# An antibody Fv against Ureaplasma acyl carrier protein

The surface covered by this antibody Fv lay on an acyl carrier protein from Ureaplasma. It was built mostly of helices, with a few loop residues, and mixed acidic and basic side chains with hydrophobic ones. All structures and binding outcomes here were computed, and none was measured.

Target sequence, possibly a single domain: MDVRQTISKIAQQKKINLNQLVNEEANLKTLGIDSLAAMDLIVDIEDALNVRLSDEELVSIQTLGDLIKTFEKHV

Starting Fv: VH: EVQLVESGGGLVQPGGSLRLSCAASGFTFSSSLMSWVRQAPGKGLEWVSVILFEGFINYADSVKGRFTISRHNSKNTLYLQMNSLRAEDTAVYYCARRYDDGLVWGQGTTVTVSS VL: DIVMTQSPSFLSASVGDRVTITCRASQGTARRVAWYQQKPGKAPKLLIYAGNTLQSGVPSRFSGSGSGTEFTLTISSLQPEDFATYYCQQWGSSIIWTFGQGTKLEIK

This is the structural model for those sequences.
């Protein structure tokens, strides 16, 4: 399953701006995604990909690139 | 072995304050999702608050604006500052660490809010 | 908010019986169900996580199953030490830990 496509689909469902997904160095806060919104997004991605991130991985995610890269390690 | 030891409970009057502590060991505390859960006498379990880091904090509606969760990573300690206490806050307060989709619990500390 | 409703609230059974406890979510975000055993005066003990994964040190007579909004905890052959209150718990996309109201299990 393509992680980038999955993230894009879920971001669209949560009404998060998809155009900002092309800038992988963008900090999630700059994209308007606070920590609670980020966790909600991550939980939905985990469920869609049938994976679970560790707490250490969650702490490490600050940018869109971090999010994509971290999930790609699991698929 | 994961160990969570709560302290700081006691008897306090309505409107008063208490600070709970939870000493943690046996895991990497600084990167662990930590939570407080309470249980009123004879009642079920109620989630209170969660913290992963300073930018990742949430509270149950019943305690928002009155309780503050915090942590001191170099001391492996989780805190709950409880202000404007009410009789309804009377409970055993458990420190808990996320373990996959569930929680691993301390033994709890008792808070009694009574005049 | 998701409400987790357990049934039954109270159950009386004999040693050796097969016992089931059901937990139902009010909405379709109940995906990450855990089960706890709590004995009087003690903290809850994790039995099952991720719906059906047995925690280390928990006897194999305990099992979890279910999907969607309905999950079950089963004790295949009830033992005297299984007298306790059992809680289900879910955490979903809103990062709120939601507990069922509990099921008190008495041994006849």
């Amino acid at each position: 399953m393509d992680v980038r496509q999955t993230i894009s689909k879920i971001a669209q469902q949560k009404k998060i701006n998809l155009n900002q997904l092309v800038n992988e160095e963008a900090n999630l806060k700059t994209l308007g995604i606070d920590s609670l919104a980020a966790m909600d997004l991550i939980v939905d991605i985990e469920d869609a990909l049938n994976v679970r991130l560790s707490d250490e991985e969650l702490v490490s995610i600050q940018t869109l690139g971090d999010l994509i890269k971290t999930f790609e390690k699991h698929v | 072995e994961v160990q969570l030891v709560e302290s700081g409970g006691g008897l306090v009057q309505p409107g008063g304050s208490l600070r709970l502590s939870c000493a943690a060991s046996g895991f990497t505390f600084s990167s662990s999702l930590m939570s407080w859960v309470r249980q009123a006498p004879g009642k079920g379990l109620e989630w209170v608050s969660v913290i992963l880091f300073e930018g990742f904090i949430n509270y149950a509606d019943s305690v928002k604006g009155r309780f503050t969760i915090s942590r001191h990573n170099s001391k492996n300690t989780l805190y709950l500052q409880m202000n404007s206490l009410r009789a309804e806050d009377t409970a055993v307060y458990y420190c808990a660490r996320r373990y996959d989709d569930g929680l691993v619990w301390g033994q709890g500390t008792t808070v009694t809010v009574s005049s | 908010d998701i409400v987790m409703t357990q049934s039954p609230s109270f159950l009386s059974a004999s040693v050796g019986d097969r016992v089931t406890i059901t937990c139902r979510a009010s909405q379709g975000t109940a995906r990450r169900v855990a089960w706890y055993q709590q004995k009087p005066g003690k903290a809850p003990k994790l039995l099952i996580y991720a719906g059906n994964t047995l925690q280390s040190g928990v006897p194999s007579r305990f099992s979890g199953s279910g999907s969607g909004t309905e999950f079950t905890l089963t004790i295949s052959s009830l033992q005297p030490e299984d007298f306790a209150t059992y809680y289900c718990q879910q955490w979903g996309s809103s990062i709120i830990w939601t507990f069922g109201q509990g099921t008190k299990l008495e041994i006849k």

HC and LC mark the binder's heavy and light chains, each numbered sequentially. The starting Fv could not be placed on the target with confidence, so its residues had no dependable contacts.

## The loops of the combining site

The first design changed HC Gly55 to Thr and HC Ile57 to Phe in CDR-H2, and HC Asp100 to Pro in CDR-H3. It scored below the start. The edits added bulk and backbone restraint, but with the placement still uncertain, no contact explained the decline.

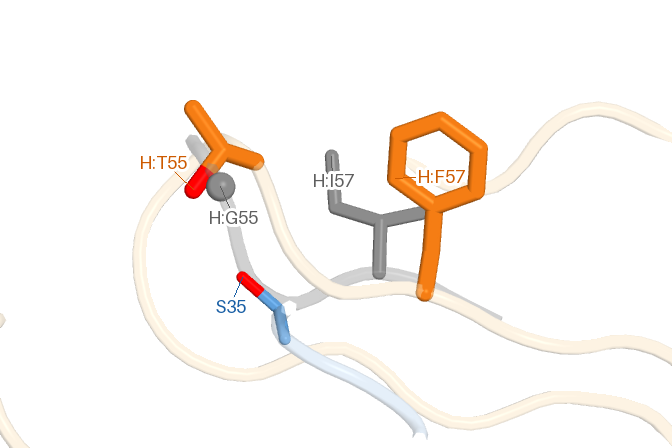
HC Gly55 to Thr and HC Ile57 to Phe near target Ser35, with old side chains gray, new ones orange and target residues blue. These views use one predicted model apiece and draw its polar contacts as dashes; the text goes by what most predictions agree on, which may be fewer bonds.

Changing LC Arg32 to Gln, in CDR-L1, was predicted to be deleterious. No reliable pose emerged, although this lone edit suggested that the arginine's charge or reach was useful.

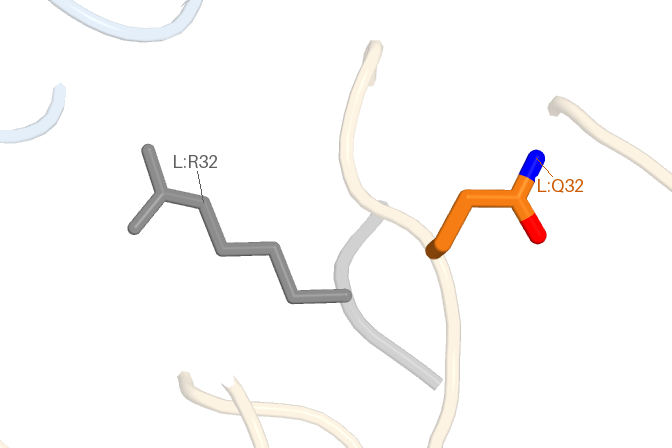
LC Arg32 to Gln, with the old binder laid onto the new pose and no target residue close enough to draw.

The next design combined HC Ser31 to Leu and HC Ser32 to Gly in CDR-H1 with HC Leu52 to Val in CDR-H2. Computed binding went down. The complex remained ill defined, and the three effects could not be separated.

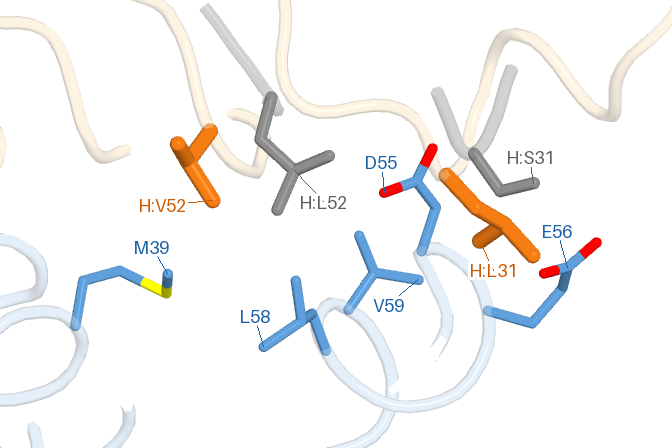
HC Ser31 to Leu and HC Leu52 to Val, with target Met39, Asp55, Glu56, Leu58 and Val59.

HC Asp101 to Ser and LC Ser93 to Glu removed a carboxylate from CDR-H3 and placed one in CDR-L3. The design was inferior to the start by the score, and no trustworthy contacts showed which half of the exchange mattered.

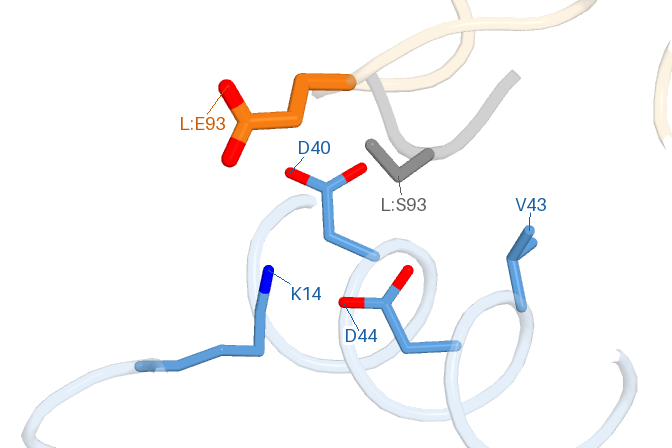
LC Ser93 to Glu, with target Lys14, Asp40, Val43 and Asp44.

Three loops changed at once with HC Gly55 to Leu, LC Arg32 to Tyr and LC Ser93 to Gly. This design scored below the start and found no settled position. The loss of the arginine was again a possible cause, though it was not isolated here.

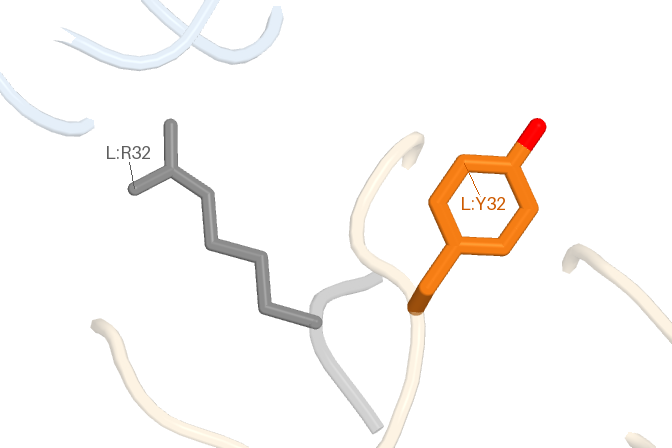
LC Arg32 to Tyr, with the old binder laid onto the new pose and no target residue within drawing range.

HC Asp101 to His replaced a small acid with a largely neutral ring. Computed binding went down. The pose stayed uncertain, but the result implied that aspartate's charge or size suited this position better.

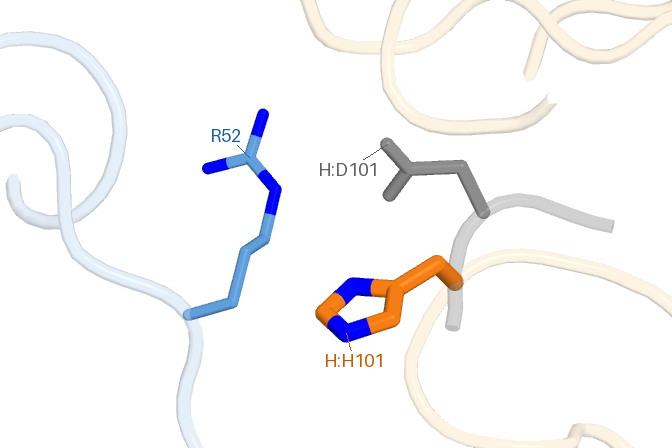
HC Asp101 to His beside target Arg52.

Aromatic rings entered CDR-H2 and CDR-H3 through HC Leu52 to Phe and HC Arg98 to Tyr. The pair was predicted to be deleterious. Without a credible complex, crowding could not be distinguished from the loss of a charge.

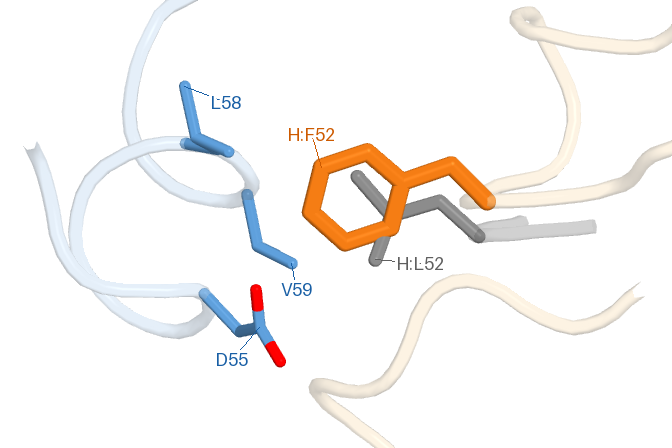
HC Leu52 to Phe, with target Asp55, Leu58 and Val59.

LC Trp91 to Tyr exchanged one CDR-L3 aromatic for a smaller one. It scored about level with the start and was not kept. The placement remained too doubtful to favor either ring.

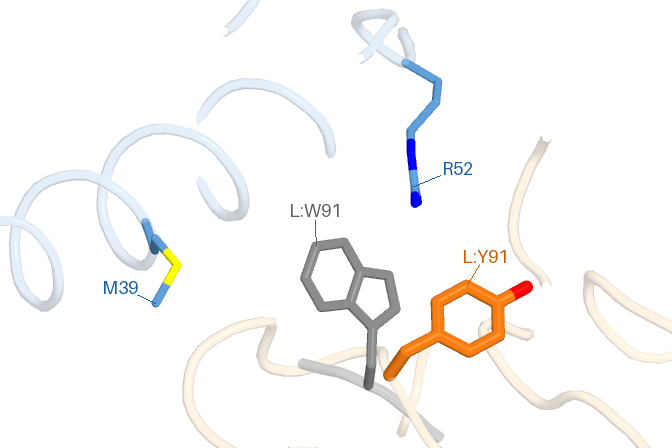
LC Trp91 to Tyr, with target Met39 and Arg52.

Another design joined HC Gly55 to Ile with LC Arg31 to Asn and LC Ser93 to Lys, moving a positive charge from CDR-L1 to CDR-L3. It was inferior by the score and offered no dependable contacts to explain why.

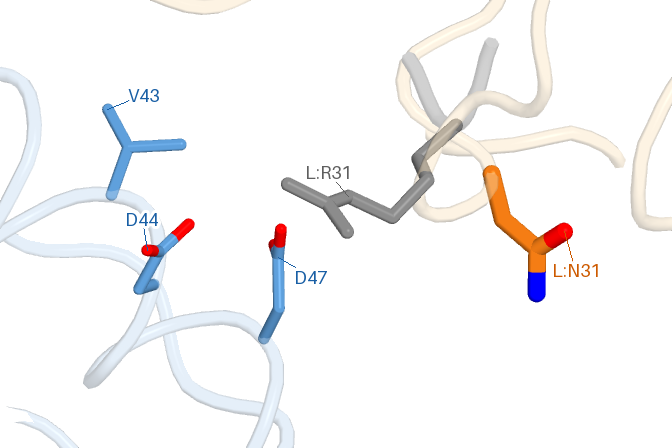
LC Arg31 to Asn, with target Val43, Asp44 and Asp47.

HC Ser31 to Lys put a long basic side chain in CDR-H1. The edit was predicted to be neutral and left the pose unresolved. The starting Fv remained the best design so far.

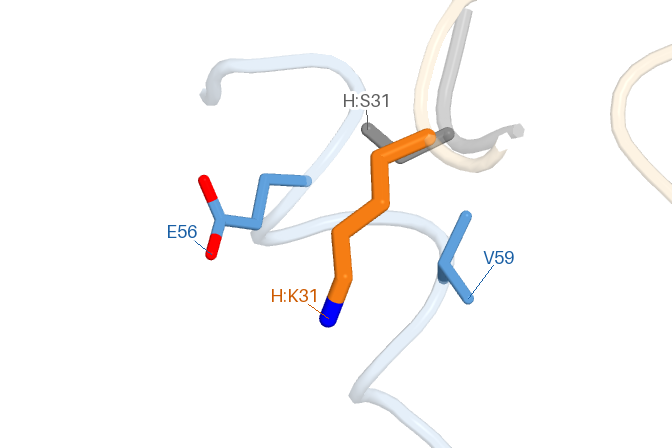
HC Ser31 to Lys, with target Glu56 and Val59.

## CDR-H2 and the light-chain loops

HC Gly55 to Tyr was combined with LC Ser93 to Lys and LC Ser94 to Gly, all at positions without established contacts. Computed binding went up, and this became the best design so far, now with a confident pose. HC Tyr55 rested against target Ser35, and LC Gly94 made a backbone hydrogen bond to target Asp40. LC Lys93 lay near target Lys14, a potentially repulsive pairing.

The ring may have supplied a packing surface, and glycine may have let CDR-L3 bend toward the target. The lysine had already appeared in an inferior design, so it did not ensure a gain, but no single edit could be credited.

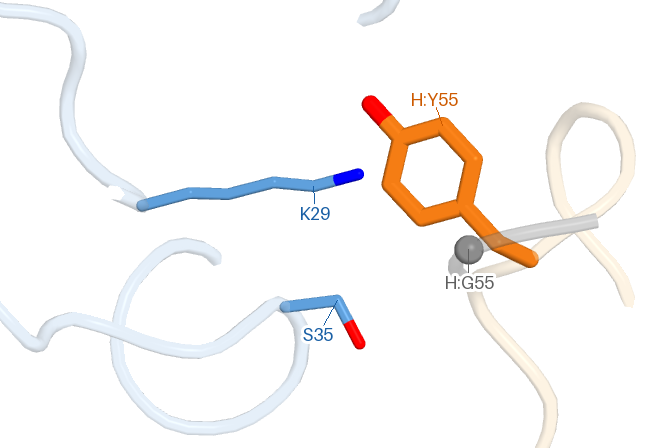
HC Gly55 to Tyr, with target Lys29 and Ser35.

LC Ala30, which lay against target Asp47, was then changed to Ser. The design was level with its parent by the score and was set aside. Serine kept the same contact, and its hydroxyl apparently added nothing useful.

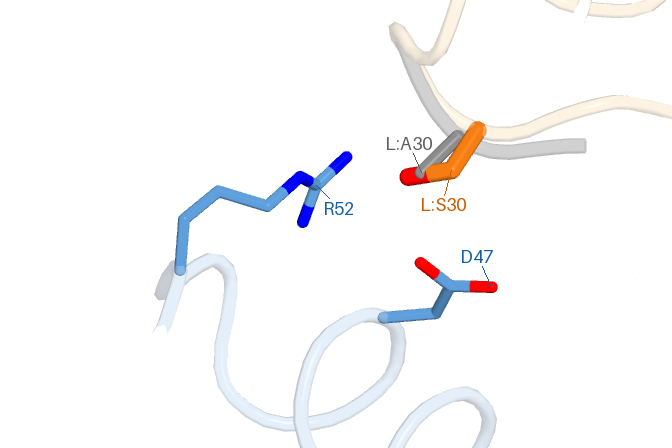
LC Ala30 to Ser, with target Asp47 and Arg52.

The next edits were LC Arg31 to Asn and LC Ile95 to Leu. The arginine had only grazed target Arg52, while the isoleucine packed against target Met39. The design scored above the best design so far and replaced it.

LC Asn31 had no steady partner, whereas LC Leu95 reached both Leu36 and Met39 of the target. Leucine branches farther from the backbone than isoleucine and may have fitted this hydrophobic patch better. Removing a positive charge near target Arg52 could also have helped. The gain came despite the loss of HC Phe56 packing on target Leu36 and of the hydrogen bond from LC Gly94 to target Asp40.

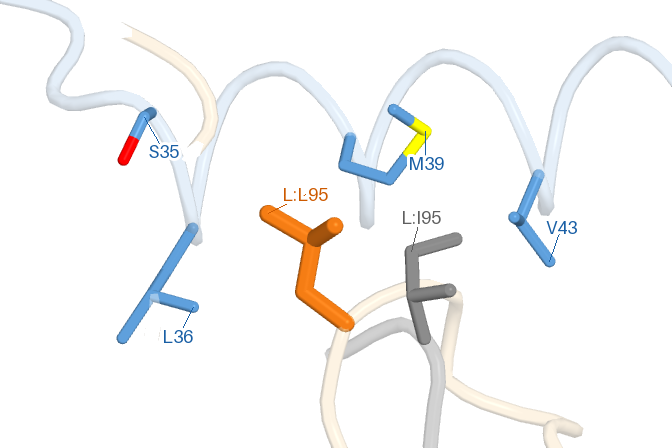
LC Ile95 to Leu, with target Ser35, Leu36, Met39 and Val43.

## The charged surface around target Arg52

One design brought together HC Ser32 to Pro, LC Arg32 to Tyr and LC Gly94 to Ile. The serine had brushed target Asp55, and the glycine had lightly touched target Met39 and Val43. LC Arg32 had formed salt bridges with target Glu46 and Asp47 and a hydrogen bond to the backbone of target Val43. It had also packed against that valine and target Arg52, despite sharing the latter's charge.

Computed binding went down sharply, and the complex was no longer confidently placed. Tyrosine cannot pair with two carboxylates as arginine can, a likely cause that agreed with the earlier glutamine result. The proline and isoleucine may also have strained their loops.

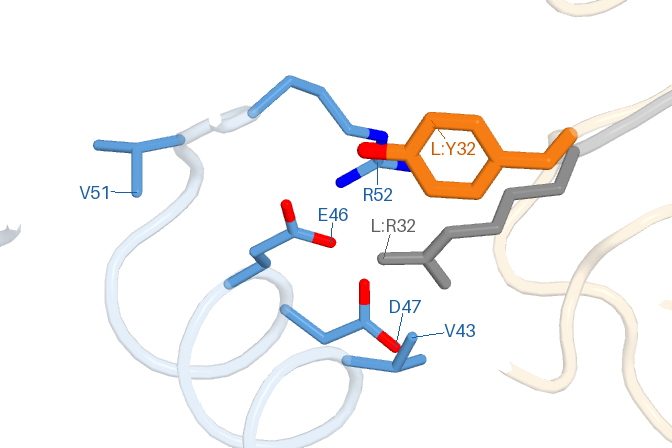
LC Arg32 to Tyr, with the variant laid onto the earlier design's pose beside target Val43, Glu46, Asp47, Val51 and Arg52.

HC Asp101 to Asn and LC Gly92 to Ser altered two residues in faint contact with target Arg52 and Val43, respectively. The design scored far below the best design so far and lost its defined pose. Such light contacts did not readily explain so large a fall. Attraction between the aspartate and target Arg52 may have mattered, consistent with the earlier serine and histidine designs, or CDR-L3 may have needed the freedom of glycine.

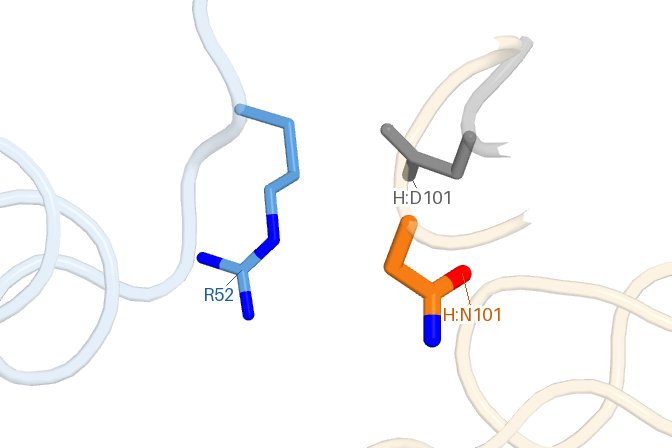
HC Asp101 to Asn beside target Arg52.

## CDR-H2 and its neighbors

HC Phe53, which packed against target Val59, was changed to Asn. The edit was predicted to be strongly beneficial, and the design became the best so far. Asparagine still touched target Val59. Elsewhere, HC Tyr55 gained packing on target Asp34 while losing a backbone hydrogen bond to target Ser35, and LC Leu95 gained contact with that serine. Since this edit stood alone, the gain was its own. The smaller side chain perhaps let the loops seat more comfortably.

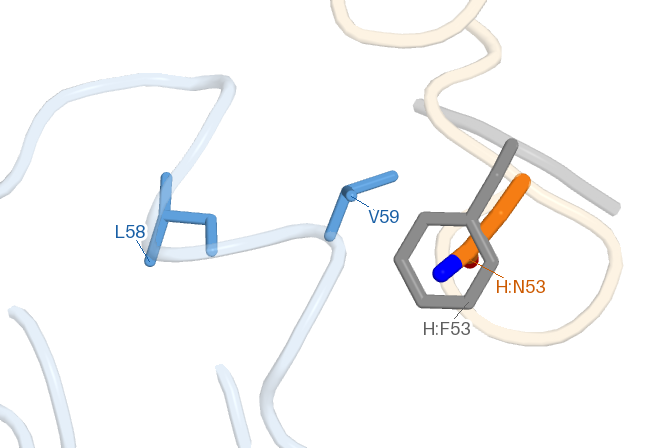
HC Phe53 to Asn, with target Leu58 and Val59.

HC Tyr55 to Phe was then combined with HC Arg98 to Met and LC Ala30 to Tyr. The original tyrosine had packed against target Lys29, Asp34, Ser35 and Ala38 and hydrogen bonded to the backbone of target Ile33. The arginine had formed a salt bridge with target Asp55, and the alanine had just reached target Asp47. The design was far inferior by the score.

HC Phe55 preserved the packing but lacked the hydroxyl for the hydrogen bond, and HC Met98 only skimmed target Asp55. LC Tyr30 packed on target Val43 and Asp47 and hydrogen bonded to target Asp44, while HC Leu52 gained contact with target Asp55. However, LC Arg32 lost its bond to the target Val43 backbone and its bridge to target Asp47, perhaps displaced by the new ring. The polar losses probably outweighed the added contacts, though no edit could be singled out.

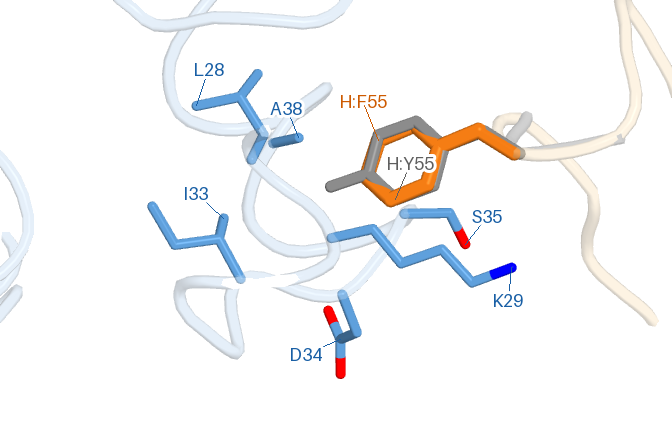
HC Tyr55 to Phe, with target Leu28, Lys29, Ile33, Asp34, Ser35 and Ala38.

## What the surface asked of a binder

The best design overall carried HC Asn53 and Tyr55 with LC Asn31, Lys93, Gly94 and Leu95. It scored far above the start and had a confidently modelled interface.

Its sequence: VH: EVQLVESGGGLVQPGGSLRLSCAASGFTFSSSLMSWVRQAPGKGLEWVSVILNEYFINYADSVKGRFTISRHNSKNTLYLQMNSLRAEDTAVYYCARRYDDGLVWGQGTTVTVSS VL: DIVMTQSPSFLSASVGDRVTITCRASQGTANRVAWYQQKPGKAPKLLIYAGNTLQSGVPSRFSGSGSGTEFTLTISSLQPEDFATYYCQQWGKGLIWTFGQGTKLEIK

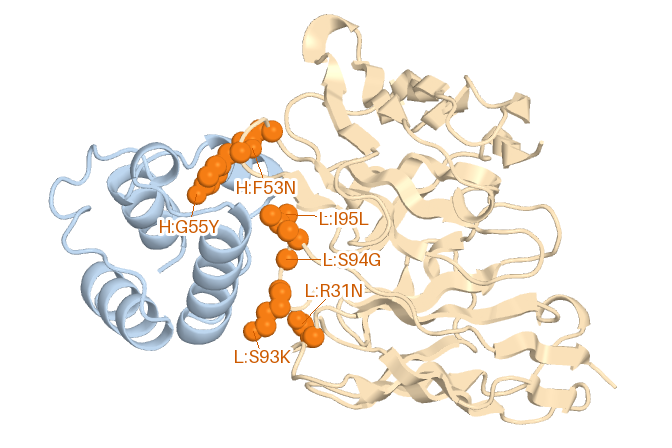
The whole final complex, with the target pale blue, the binder pale orange and side chains that differ from the start as orange spheres.

The predictions favored complementary charges: LC Arg32 against target Glu46 and Asp47, HC Arg98 against target Asp55, and HC Asp101 against target Arg52. In the final model, that aspartate formed a salt bridge, LC Asn31 hydrogen bonded to the same arginine, and LC Lys93 paired with target Asp40 despite nearby target Lys14.

They also favored hydrophobic cover, with LC Leu95 on target Leu36 and Met39, HC Phe56 on target Met39, and HC Leu52 on target Leu58 and Val59. HC position 55 appeared to suit a ring with a hydroxyl able to reach the target Ile33 backbone. At HC position 53, compact asparagine was clearly preferred to phenylalanine.

The predictions argued against replacing LC Arg32 or HC Asp101, each disfavored even in a single edit. Less certainly, because the edits came in groups, they argued against removing the charge of HC Arg98 or adding bulk at LC positions 30, 92 and 94.